# Shaping a minibinder for ribosomal protein bS16

The surface this binder covers spans strands, loops and a helix, mixing aromatic and aliphatic side chains with many arginines and lysines. It belongs to bS16, a small ribosomal subunit protein from Thermodesulfovibrio yellowstonii. The 77-residue minibinder meets it mainly through its own third and fourth helices.

Target sequence: MVRIRLMRLGAKKKPFYRVVVADAKARRNGPFIEIIGTYNPKTDPPEVNLNMERVNYWIDKGAQPSDTVKKLIERVSA

Starting binder: MTLKEFAEKLLNAYPESELTKDNLRRALEIALDMGVIDEMSRDVLREQFDQAADDLGGRPISRKEVEDIFSTFIDNQ

The two are predicted to dock like this:
């Protein structure tokens, strides 16, 4: 089962998230299949970047976005 | 109250054995209700704590890991 989820980037002073496609069994900081976006909560407004072509591709393949990723998709699509 | 102050109080109030998924979720709802974090921040933090707890098979998350997860948002002040 493949999921689309947030992966916290880097060390503790780099408050940046990758939106990643990963196997459901992968650990939270483990291997991922593809990076399809970023989320930076430190900006005002928070910066969201999603490659929607890749998002739609993986969803069509049956990937399950987390509730948070669903909200990010809605924000970009509004 | 700042998120840094909230996180410090949380970590001082719970023994490490009680830094569980459920307790952290409850704490995040309190922070949201107090206006310390907004709804998106609550969702992101909850996902991170859930993932960390799931990696541990539901065992308590270390104080350092909880601090690291909160730090993503604290340095935004």

All structures and binding changes here are computed, not measured. Each step makes substitutions in the incumbent, the best design so far. Residues are the binder's unless assigned to the target.

1. How does D55W+I69D affect predicted affinity? D55 in helix 3 rests on target R27 and R28 and hydrogen-bonds to the latter's backbone, while I69 in helix 4 grazes target R8 and R28. Predicted affinity hardly changes, and the incumbent stays. W55 lies against target A26 and R27 without that hydrogen bond, and D69 forms salt bridges with target R8 and R28. Gains and losses may cancel.

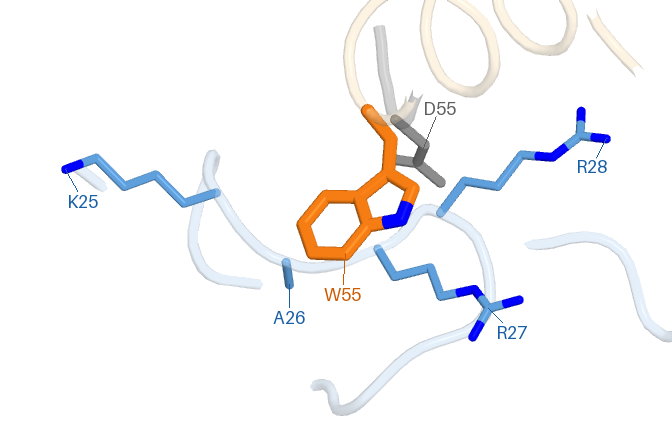
D55W, with the old side chain in gray, the new one in orange, and target K25, A26, R27 and R28 in blue. In every panel, a dashed line is a polar contact in that particular model; only those that persist from model to model count as bonds in the text.

2. Is E47D+T72L predicted to bind more tightly or more loosely? E47 in helix 3 hydrogen-bonds to the target's S66, T68 and L6 backbone, and T72 in helix 4 touches target P15 and Y17. Binding is predicted to be looser, so the pair is dropped. The variant cannot be placed reliably. The shorter aspartate may fall short of glutamate's partners, but either substitution could be responsible.

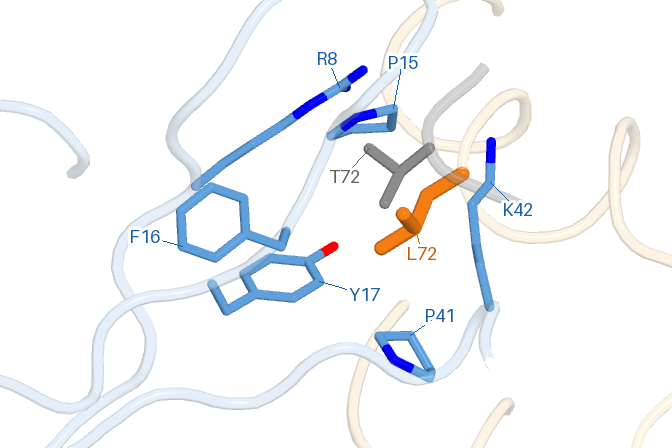
T72L among target R8, P15, F16, Y17, P41 and K42.

3. What does T20I+N76D do to modelled binding? Both sit in loops: T20 has no lasting target contact, while N76 hydrogen-bonds to the target's P41 backbone and touches its K42. Modelled binding stays about the same, and neither is kept. Neither new residue holds a contact, suggesting that those of N76 are dispensable.

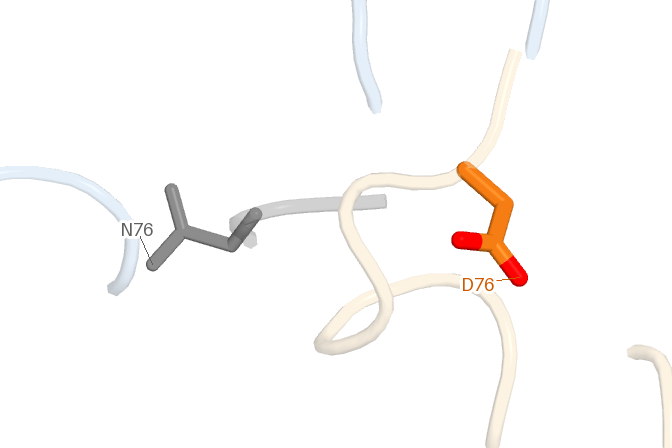
N76D, with the old binder laid onto the new pose and no target residue near enough to draw.

4. What effect does E65D+T72S have on computed affinity? In helix 4, E65 forms a salt bridge with target R28, and T72 leans on target P15 and Y17. No clear effect is predicted, so the incumbent stands. D65 keeps the bridge, and S72 keeps both neighbours while adding a hydrogen bond to target Y17. The smaller residues seem to do much the same job.

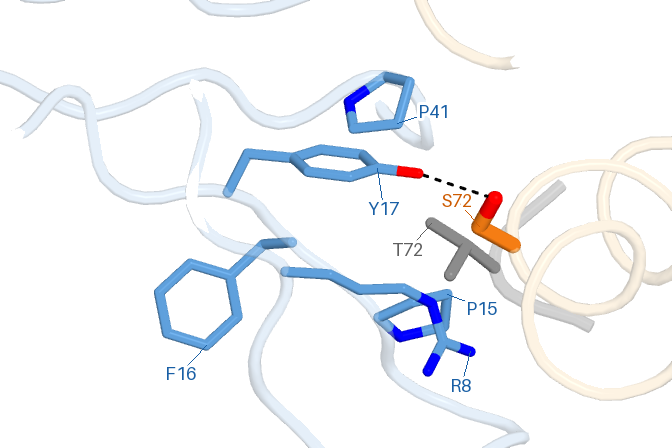
T72S beside target R8, P15, F16, Y17 and P41.

5. Is M40T+I69E expected to be a tighter or a looser binder? M40 in helix 3 sits against target L72, and I69 only brushes target R8 and R28. It is predicted to be neither, and is set aside. T40 touches target Y39 and hydrogen-bonds to target R75, while E69 pairs with target R8 and R28. Exposed salt bridges may barely repay the cost of displacing water.

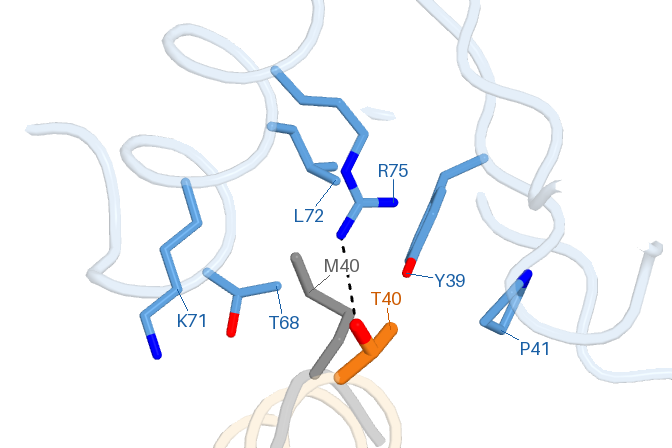
M40T near target Y39, K71, L72 and R75.

6. How does modelled binding respond to F73H? F73 in helix 4 lies against target Y17 and P41. Predicted binding improves, making this the incumbent. H73 keeps both contacts and adds a hydrogen bond to target Y17. Histidine probably suits this spot because it offers a compact, flat ring together with a polar partner for the tyrosine.

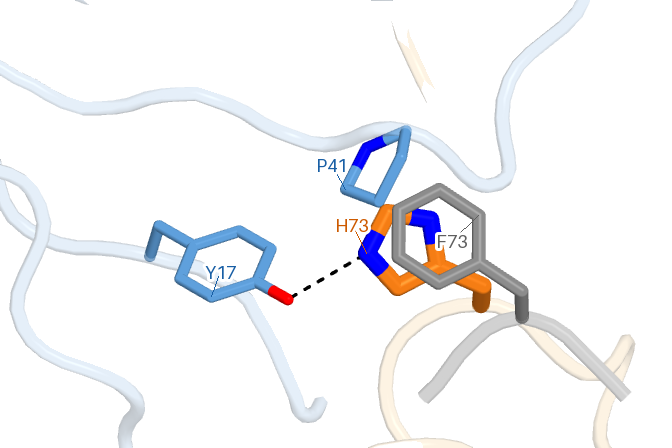
F73H with target Y17 and P41.

7. What happens to predicted affinity with E47Y+I74W? E47 hydrogen-bonds to target S66 and T68, while loop residue I74 skims target K42. Computed affinity falls sharply, and both are discarded. No dependable pose emerges. A bulky tyrosine probably cannot reproduce the carboxylate's hydrogen bonds, although the tryptophan may share the blame.

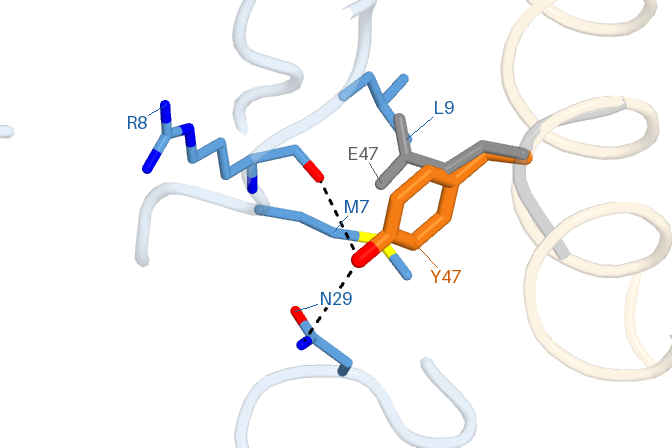
E47Y, with the old binder laid onto the new pose, near target M7, R8, L9 and N29.

8. Is V44A+T72V expected to tighten or loosen binding? V44 in helix 3 touches target L6, Y17, Y39 and T68, and T72 now sits among target R8, P15, F16, Y17 and P41. The prediction is tighter binding, and both are carried forward. A44 touches target Y17 and hydrogen-bonds through its backbone to target T68, while V72 keeps threonine's neighbours. Alanine may let helix 3 settle better, and valine may suit a largely nonpolar patch, but their contributions cannot be separated.

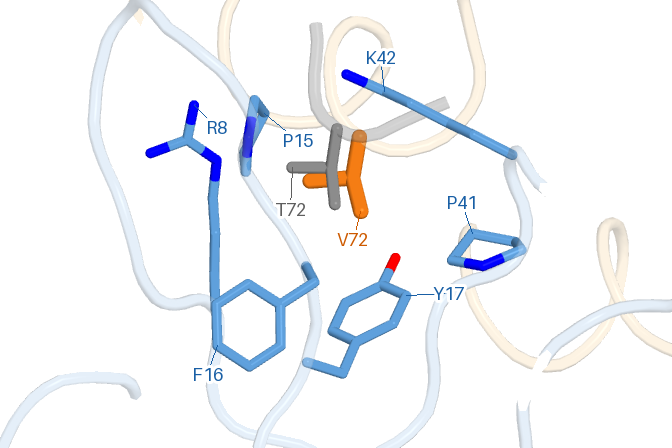
T72V surrounded by target R8, P15, F16, Y17, P41 and K42.

9. What does M40F+A44V+V72S do to predicted binding? M40 touches target Y39 and L72, A44 meets target Y17 and T68, and V72 occupies the patch around target P15. Modelled binding weakens, so the incumbent remains. F40 spreads along the target's helix and V44 regains target L6, while S72 hydrogen-bonds to target R8 but loses target F16 and P41. Giving up both of the previous substitutions is a plausible cause, though phenylalanine could also contribute.

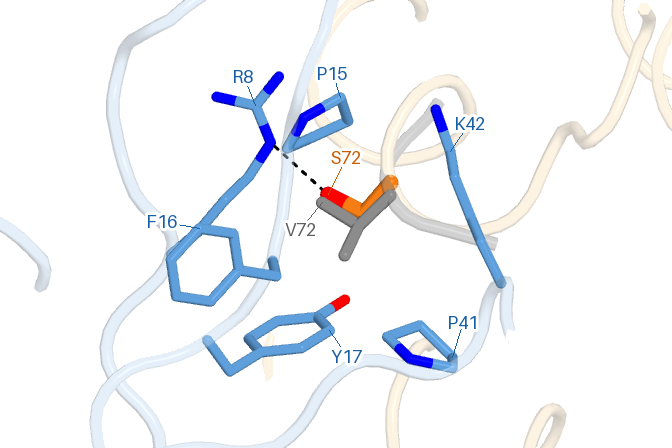
V72S facing target R8, P15, F16, Y17, P41 and K42.

10. Is E18Q+R63K+K64E modelled as tighter or looser than the incumbent? E18 lies in a loop, R63 and K64 in helix 4, and none consistently touches the target. It is predicted to be slightly tighter, and all three are kept. The new residues make no lasting contact either, though Q48 now touches target R28. The contacts offer little explanation; a more negative net charge might help against this basic surface.

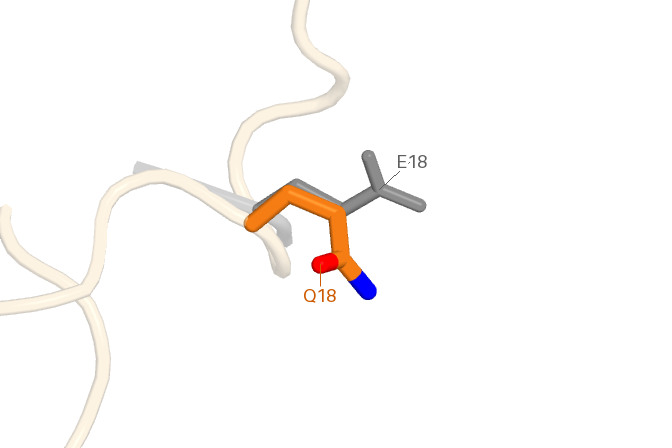
E18Q, with no target residue close enough to show.

11. How does H73W change computed binding? H73 hydrogen-bonds to target Y17 and rests against both it and target P41. Predicted binding is greatly impaired, so histidine stays. W73 touches the same residues without the hydrogen bond, and A44 loses contact with target Y17. Phenylalanine also lacked that bond, so the larger ring may do additional harm by disturbing how helix 3 sits.

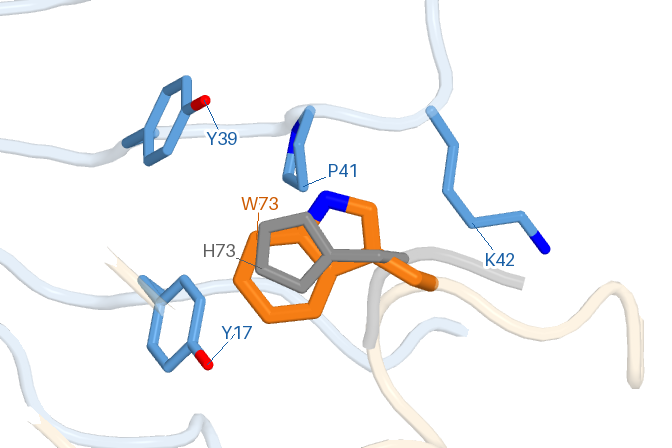
H73W next to target Y17, Y39, P41 and K42.

12. How does V72W affect modelled affinity? V72 nestles among target R8, P15, F16, Y17 and P41. Predicted affinity drops steeply, and valine is retained. W72 reaches the target's K12 and hydrogen-bonds to its F16 backbone but leaves its P41, while Q48 and I69 stop resting on target R28. The ring seems too large to fit without shifting the binder.

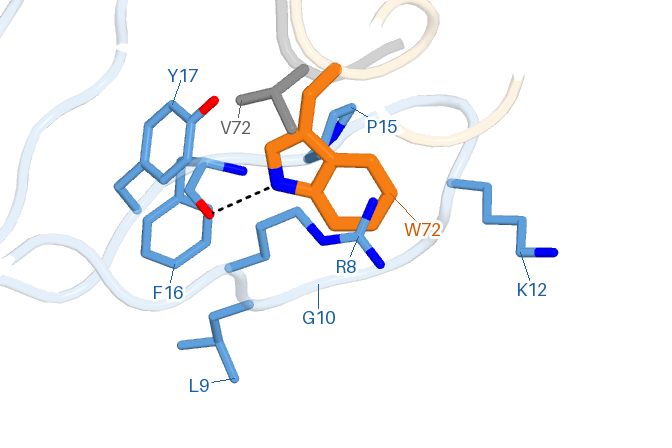
V72W alongside target R8, K12, P15, F16 and Y17.

13. Is M40I+S71A predicted to hold the target more or less tightly? M40 touches target Y39, K71 and L72, and S71 in helix 4 hydrogen-bonds to target R8. Computed binding is slightly tighter, and the pair joins the incumbent. I40 keeps target Y39 and K71, while A71 merely grazes target P15 and K42. The contacts, mostly losses, do not explain the gain.

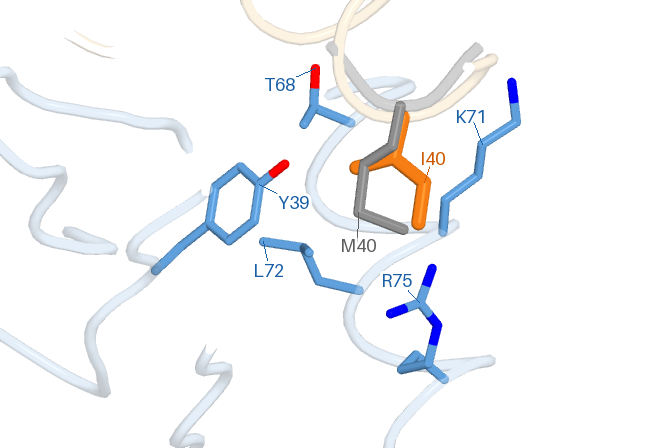
M40I with target Y39, T68, K71, L72 and R75.

14. What does Q51E+A71M do to modelled binding? Q51 in helix 3 hydrogen-bonds to target R5 and touches target R28, while A71 is just within reach of target P15 and K42. Binding is expected to be essentially unchanged, and neither is adopted. E51 forms salt bridges with target R3 and R5, and M71 remains peripheral. Losses elsewhere, including the hydrogen bond from Q48 to target R28, may offset the new charge pairs.

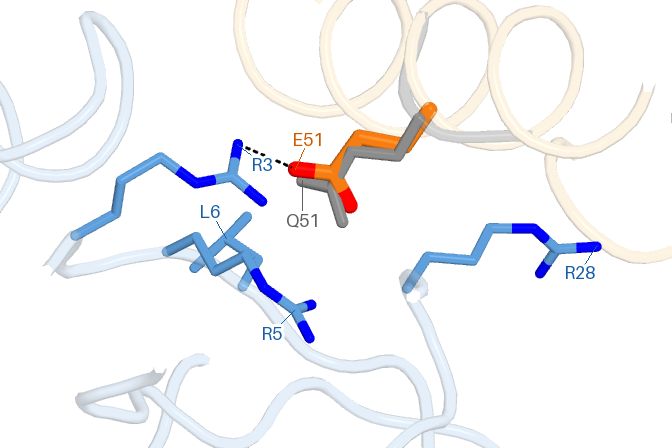
Q51E near target R3, R5, L6 and R28.

15. What effect does A44M have on predicted affinity? A44 touches target Y17, and its backbone hydrogen-bonds to target T68. Modelled affinity decreases greatly, so alanine stays. M44 contacts target L6, Y17, Y39, T68 and L72, but the backbone bond disappears and I40 loses target Y39 and K71. The long side chain probably props this end of helix 3 away from the target.

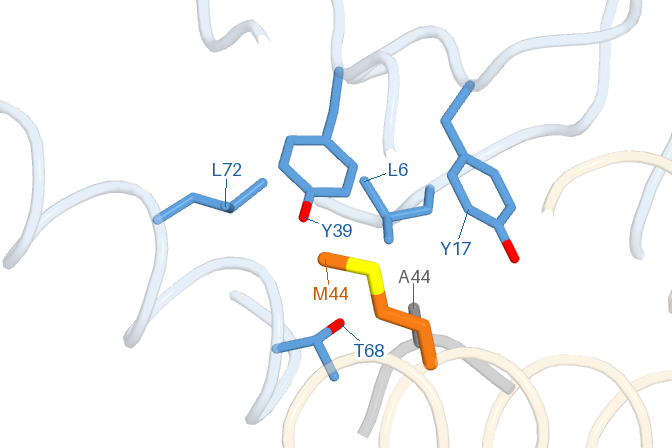
A44M among target L6, Y17, Y39, T68 and L72.

16. Is N76D alone expected to give a tighter or a looser binder? In the incumbent, this loop asparagine hydrogen-bonds to the backbone of target K13. Predicted affinity roughly matches the incumbent's, so asparagine remains. D76 only brushes target K13, which again suggests that a hydrogen bond here matters little.

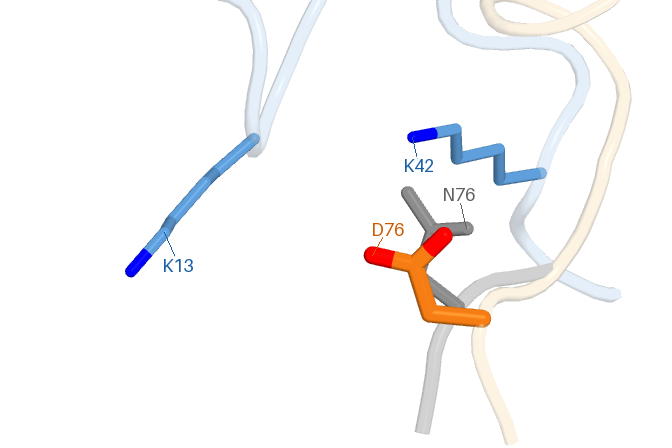
N76D beside target K13 and K42.

The best design comes from step 13 and carries E18Q+M40I+V44A+R63K+K64E+S71A+T72V+F73H. It is predicted to bind far better than the starting design, with moderate confidence in the modelled interface.

Final binder: MTLKEFAEKLLNAYPESQLTKDNLRRALEIALDMGVIDEISRDALREQFDQAADDLGGRPISKEEVEDIFAVHIDNQ

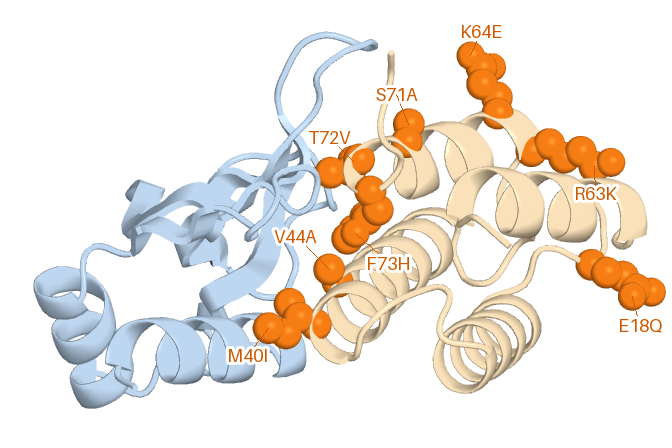
The final complex, with the target in pale blue, the binder in pale orange, and side chains that differ from the start as orange spheres.

The predictions favor compact side chains around target Y17. At binder position 73 they prefer histidine, which both touches and hydrogen-bonds to the tyrosine and is the only gain traced to a single substitution. They also favor alanine at 44 together with valine at 72. Position 40 is more permissive, with isoleucine resting on target Y39 and K71 in the best design.

Around that centre, the favored design presents polar and acidic groups. E47 hydrogen-bonds to the target's S66, T68 and L6 backbone, and looks worth preserving, although it was never changed alone. E39 and D43 pair with target K71, while Q48, Q51, D55 and E65 gather around target R28. Variants with extra salt bridges from 51 or 69 bring no clear predicted benefit. Above all, the predictions favor avoiding bulk at the centre: methionine at 44 and tryptophan at 72 or 73 each carry a large cost, even though all still touch the target.